# Tuning a minibinder for a Larkinella response regulator

The target is a response regulator from Larkinella, or possibly one domain of it: MQLKNNLIFIVDDDDDDRFMLWQAFQKNQPRCLLFTFSDGQELLDHLSDYYDVPDLIILDQDMPVMDGFATLKRLKKSSRLRSIPTVILGSSLAPGENRGGNESGADALLIKPTRYSELVQLASRLCPANRSYS

The starting binder is a helical miniprotein of 67 residues: SYEERREFFLSSSRRLIRALRSARSRGKLPPEAVIQASENLLASGEEFAAADEESRRLSEELRAALQ

Here is the predicted structure of the unmutated complex.
Amino acid sequence: MQLKNNLIFIVDDDDDDRFMLWQAFQKNQPRCLLFTFSDGQELLDHLSDYYDVPDLIILDQDMPVMDGFATLKRLKKSSRLRSIPTVILGSSLAPGENRGGNESGADALLIKPTRYSELVQLASRLCPANRSYS
Amino acid sequence: SYEERREFFLSSSRRLIRALRSARSRGKLPPEAVIQASENLLASGEEFAAADEESRRLSEELRAALQ
């Protein structure tokens, strides 16, 4: 019998932020595998080359060239990929940004924590440690 | 439970092996985080590799895929 494998793809162009996210998720690693990417095109190339789709995609909002929303738009154009749950992490819900969530097609728009302890808590919510089978 | 963690180790190993092999068959280097996830999974899975043959075989296969 095979347990559900939580495969999570993380896209963030900032090396320090990407490493901190990865580290935060390592607290829950026995239940989540992480693949990290430095930009949206790298993510899209991987998805086109491999047929394993993740259980969740986490996109940093602020990336050069192709930001998180542009990457999400590309994912939603593919019938194979548009059903993958996708979360966008932003710096804040600044005035004028509060329409990004369900209107963009994202499953959630969240504020990226700046403190590591909060980042670990976020990772816990996105990769819950407890799994139940009846 | 031990069985849940073992099954996670087995299924995760198979996934990582597939990702590593697919990158190589296309002449590409796998992303650094795939490599690191593989190394971390191998370290956390030593208890399973010591306990049963299937886990040992997958651990060895994953190590080979990293080479």

The site centres on the target's strands, which offer the hydrophobic side chains of L7, L33, F35 and F37. Around them, the target presents a loop carrying P30, R31 and C32, a stretch with D49, Y50 and D52, and a helix bearing W22 and Q26. The binder meets this surface with its first two helices.

All structures and effects on binding here are computational predictions, not measurements. Each mutant is built from and compared with the reference, meaning the best design so far.

## 1. A19L

What does A19L do to binding? It is predicted to enhance it. In binder helix 1, A19 only grazes the target's Y50, whereas leucine reaches the target's F35 and D52. The larger side chain probably fills space beside the aromatic ring. This mutant becomes the reference.

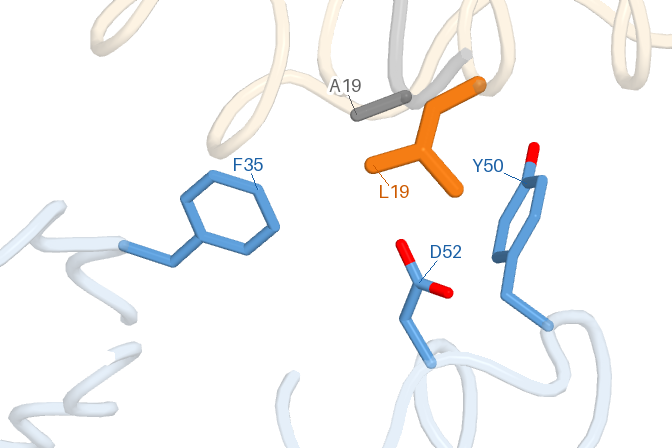
A19L, with the old side chain in gray, the new one in orange, and target residues F35, Y50 and D52 in blue. Here and below, any dashes link polar atoms that lie close in one sampled model; the text counts only contacts that most of the models share.

## 2. A33L

Is the A33L mutant a poorer binder than the reference? Yes, it is modelled as poorer. Alanine in binder helix 2 sits against the target's F35 and F37, while leucine keeps only F35. The binder shifts, gaining a salt bridge to target D55, but its L16 loses target F35 and its N40 loses target W22. Leucine seems too bulky, and alanine stays.

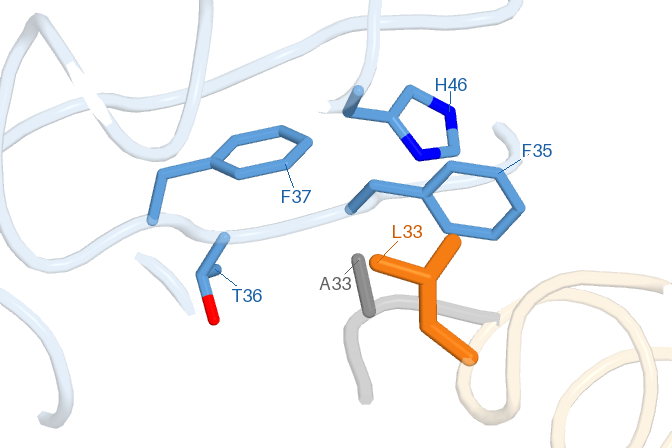
A33L beside target residues F35, T36, F37 and H46.

## 3. L19P and L29R

What is the predicted effect of L19P with L29R? Negative, and strongly so. Proline trades the target's F35 and D52 for Y50, and arginine in the binder's loop loses a faint touch on that same tyrosine. Proline may well distort helix 1, though the two effects cannot be separated. Neither substitution is kept.

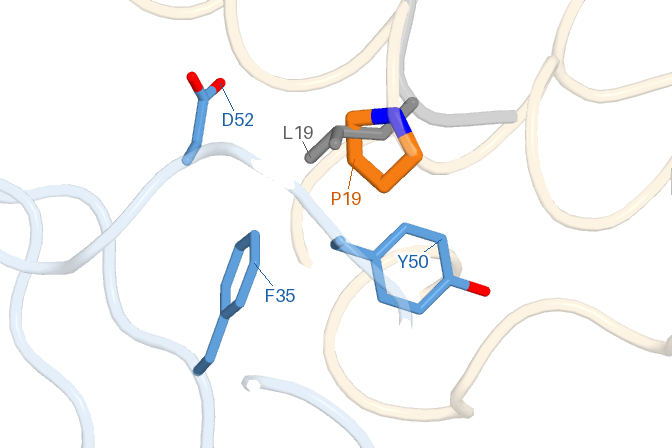
L19P beside target residues F35, Y50 and D52.

## 4. R15W

What does R15W do to binding? It is predicted to impair it severely. In the reference, R15 of helix 1 rests on the target's L7. Tryptophan keeps that contact and adds the target's L33, F35 and D52, so wider contact is no guarantee of improvement. Losing a positive charge near D52 may be the cost. Arginine stays.

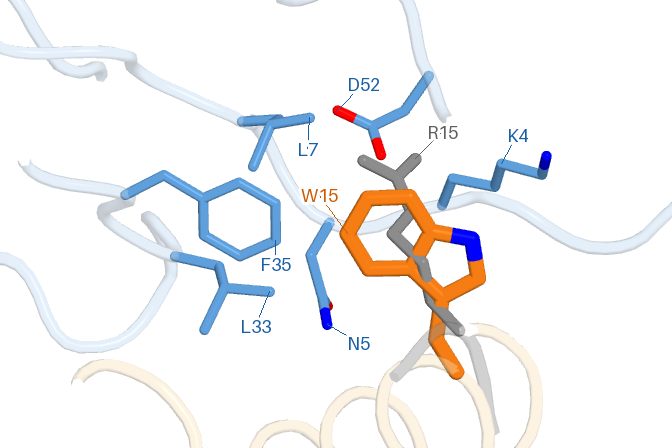
R15W among target residues L7, L33, F35 and D52.

## 5. R15E

Does R15E make a poorer binder than the reference? Yes, a far poorer one is expected. Arginine lies against the target's L7, but the glutamate mutant cannot be placed reliably, leaving its contacts unknown. Repulsion from the target's D52 is plausible, and both replacements fit a preference for positive charge here. The reference stands.

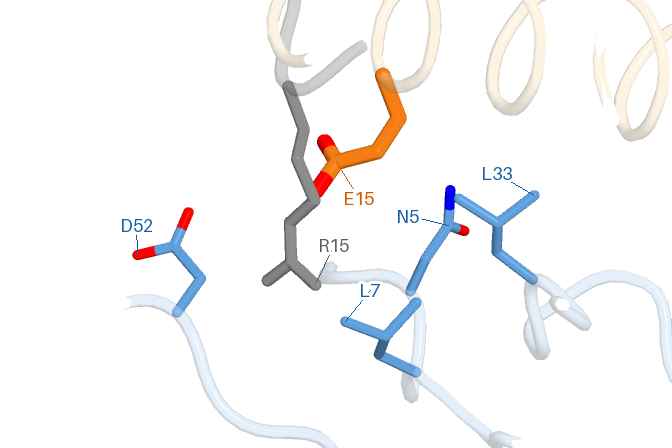
R15E with target residues N5, L7, L33 and D52.

## 6. F8N

How does F8N affect predicted binding? Negatively, by a wide margin. F8 in binder helix 1 spreads across the target's P30, R31, C32 and L33. The smaller, polar asparagine reaches only the first two, probably leaving a hydrophobic patch uncovered. Phenylalanine stays.

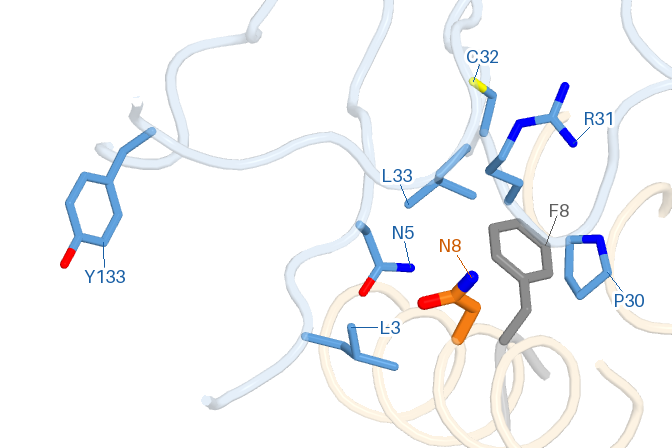
F8N beside target residues P30, R31, C32 and L33.

## 7. R5D

What does R5D do to binding? It enhances the computed binding. R5 in binder helix 1 has no lasting partner, while aspartate forms a salt bridge with the target's R31, plausibly turning repulsion into attraction. Elsewhere, binder R15 regains the salt bridge to target D52 that it had at the start, and binder F8 slips off target P30. This mutant becomes the reference.

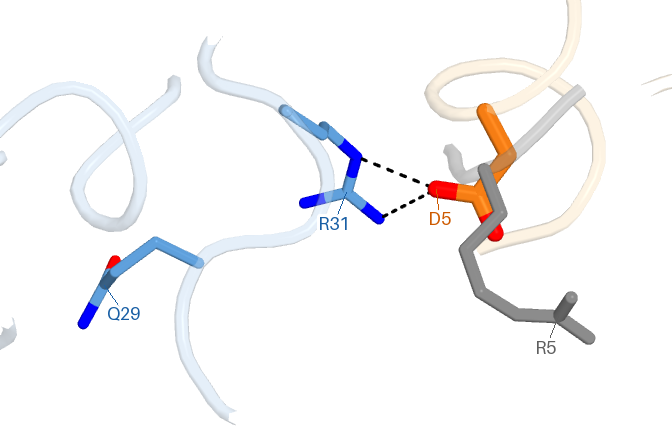
R5D beside target residues Q29 and R31.

## 8. F8V and A23L

Is the mutant with F8V and A23L a poorer binder? Yes, it is predicted to be far poorer. In the reference, these helix 1 positions touch the target's R31 region and Y50, respectively. The mutant has no dependable placement, so its contacts cannot explain the result. Losing the aromatic ring is a reasonable suspect, but either substitution could contribute, and both are dropped.

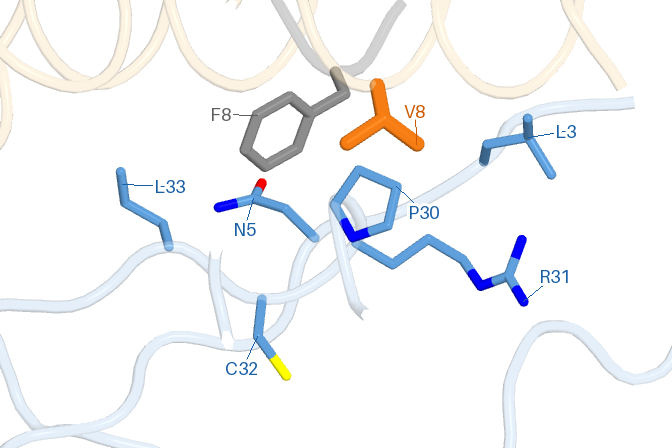
F8V with target residues N5, P30, R31, C32 and L33.

## 9. N40V and L41I

What is the predicted effect of N40V with L41I? Positive. In binder helix 2, N40 leans on the target's W22, while valine only skims W22 and Q26. Binder L41 has no consistent contact, but isoleucine reaches the target's L33. Meanwhile, binder F8 and S12 let go of target N5. The new hydrophobic contact may help, although neither substitution is tested alone. Both join the reference.

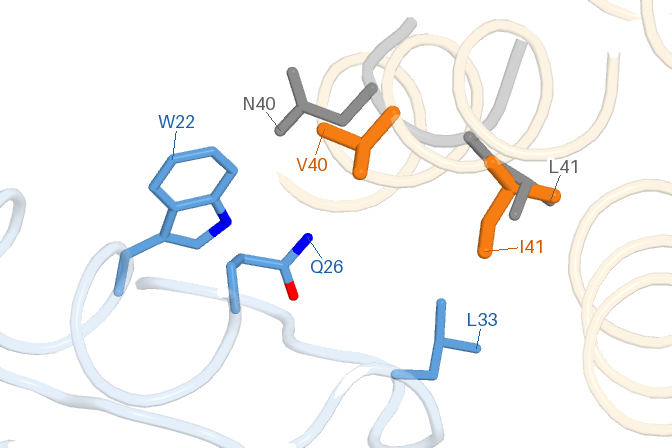
N40V and L41I beside target residues W22, Q26 and L33.

## 10. F8R

What does F8R do to binding? It sharply impairs it in the prediction. Of the target stretch from P30 to L33 that phenylalanine covers, arginine touches only R31. Binder E4 also loses its packing and salt bridge with that residue. A positive charge beside another arginine probably compounds the lost coverage. The reference stands.

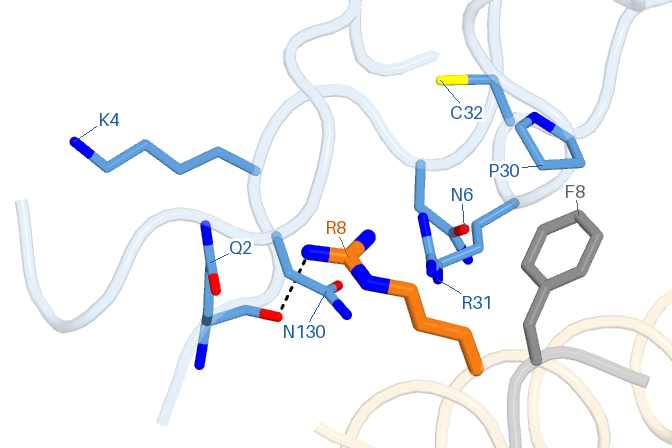
F8R beside target residues P30, R31, C32 and N130.

## 11. V34L

Is the V34L mutant a poorer binder than the reference? Yes, its modelled binding is weaker. Both side chains reach from binder helix 2 to the target's F35, and binder F8 and S12 even recover their contacts with target N5. The contacts do not explain the decline, though the more compact valine may simply fit better. Valine stays.

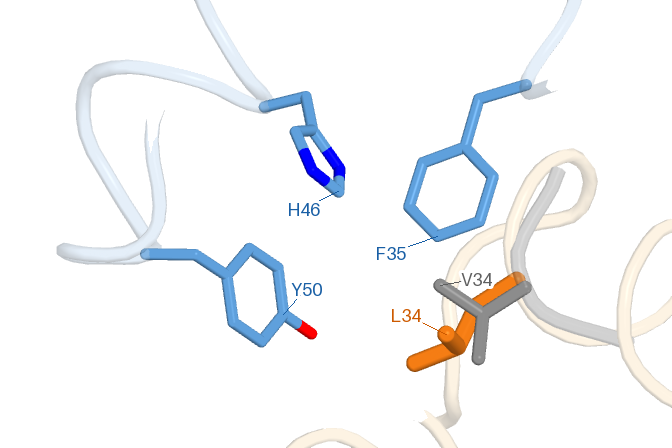
V34L beside target residues F35, H46 and Y50.

## 12. R26K

What is the expected effect of R26K? Neutral. R26, late in binder helix 1, hydrogen bonds to the backbone of the target's D49 and lies against D49 and Y50. Lysine keeps only the hydrogen bond, while binder F8 and S12 pick up target N5. The arginine's packing appears to matter little, and the reference is unchanged.

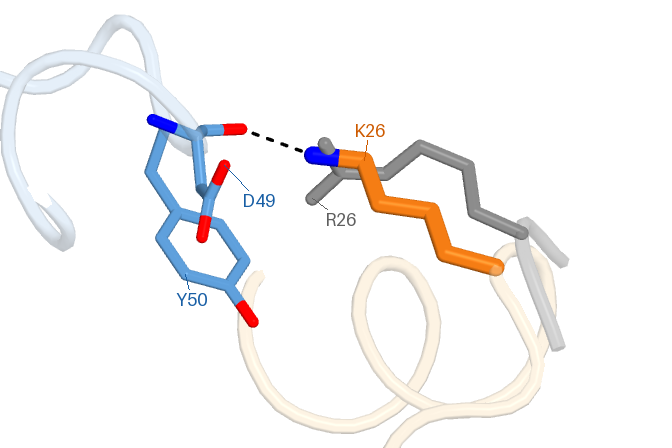
R26K beside target residues D49 and Y50.

## 13. F8I

What does F8I do to binding? It is computed to impair it greatly. Isoleucine holds on to the target's R31 but loses P30, C32 and L33, and a regained hydrogen bond from binder S12 to target N5 does not compensate. Hydrophobicity alone seems insufficient without the reach and flat face of a ring. Phenylalanine stays.

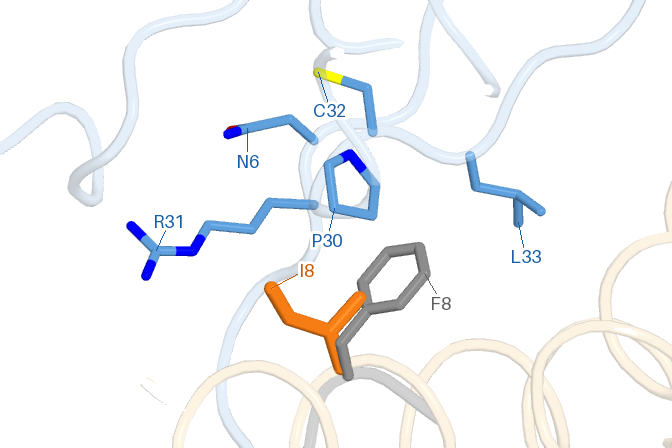
F8I beside target residues P30, R31, C32 and L33.

## 14. V34Y

Does V34Y make a poorer binder than the reference? Yes, a much poorer one by prediction. Tyrosine retains valine's contact with the target's F35 and adds packing and a hydrogen bond with the target's H46. However, binder A33 loses target F37. The large ring may prop helix 2 away from the strand, which would fit the milder setback with leucine. The substitution is dropped.

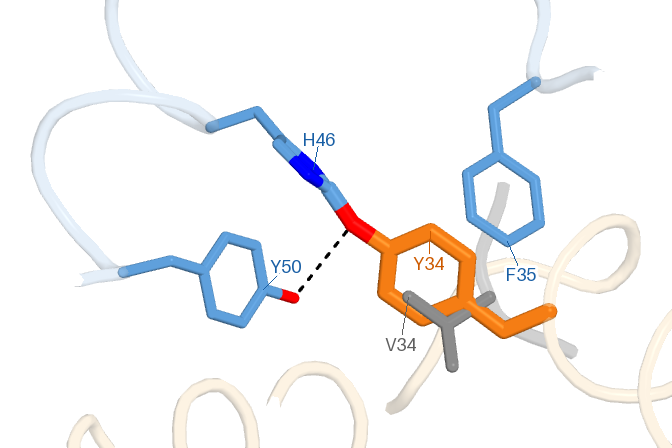
V34Y beside target residues F35, H46 and Y50.

## 15. F8Y

What is the modelled effect of F8Y? Negative, though less severe than the other changes at this position. Tyrosine stays against the target's R31 and C32 and hydrogen bonds to the backbone of C32 and L33, but gives up phenylalanine's packing with P30 and L33. Accommodating the hydroxyl may pull the ring from its best position. The reference stands.

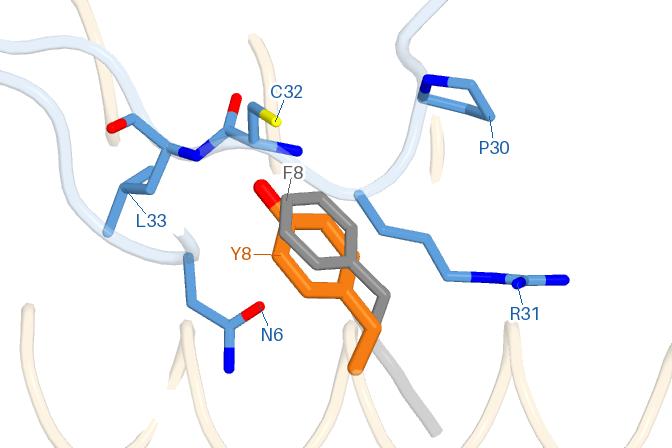
F8Y beside target residues P30, R31, C32 and L33.

## 16. R26A

What does R26A do to binding? It leaves predicted binding about the same. Alanine loses both the hydrogen bond to the target's D49 backbone and the packing with D49 and Y50. Together with the lysine result, this suggests that those contacts contribute little. With nothing gained, arginine stays.

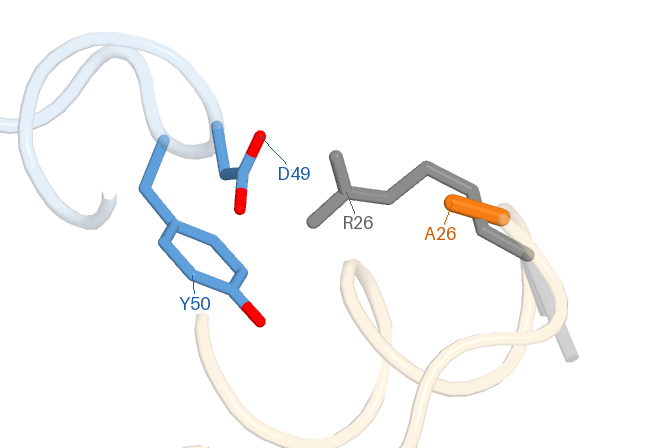
R26A beside target residues D49 and Y50.

## What this target wants from a binder

The best design is mutant 9, which carries R5D, A19L, N40V and L41I. It is predicted to bind far better than the starting design, and its interface is modelled with confidence.

Its sequence is: SYEEDREFFLSSSRRLIRLLRSARSRGKLPPEAVIQASEVILASGEEFAAADEESRRLSEELRAALQ

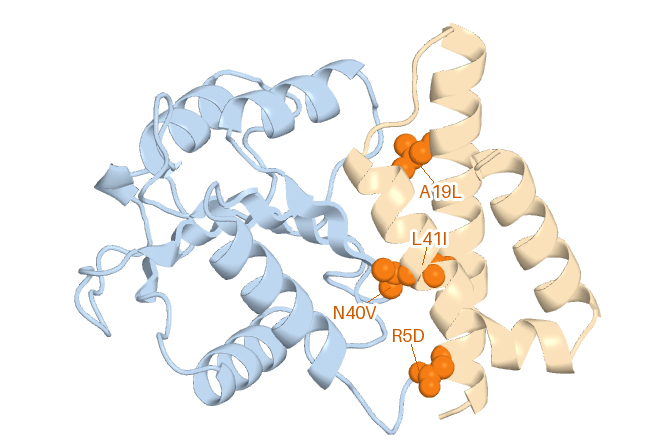
The whole final complex, with the target in pale blue, the binder in pale orange and the side chains that differ from the start as orange spheres.

The predictions favor well-fitted hydrophobic cover over the target's L33 and F35. On binder helix 1, that means phenylalanine at position 8 and leucine at 19, with L16 also contacting both target residues. On helix 2, they favor small side chains facing the target's F35, namely alanine at 33 and valine at 34. Valine at 40 and isoleucine at 41 are supported as a pair.

Around that core, the predictions favor complementary charges: aspartate at binder position 5 for the target's R31, and arginine at 15 near the target's D52. Binder position 26 is tolerant, accepting lysine or alanine.

They argue against replacing the binder's F8, even with tyrosine, against tryptophan or glutamate at 15, and against extra bulk at 33 or 34. Proline within helix 1 is probably best avoided too, although it appears only alongside another substitution.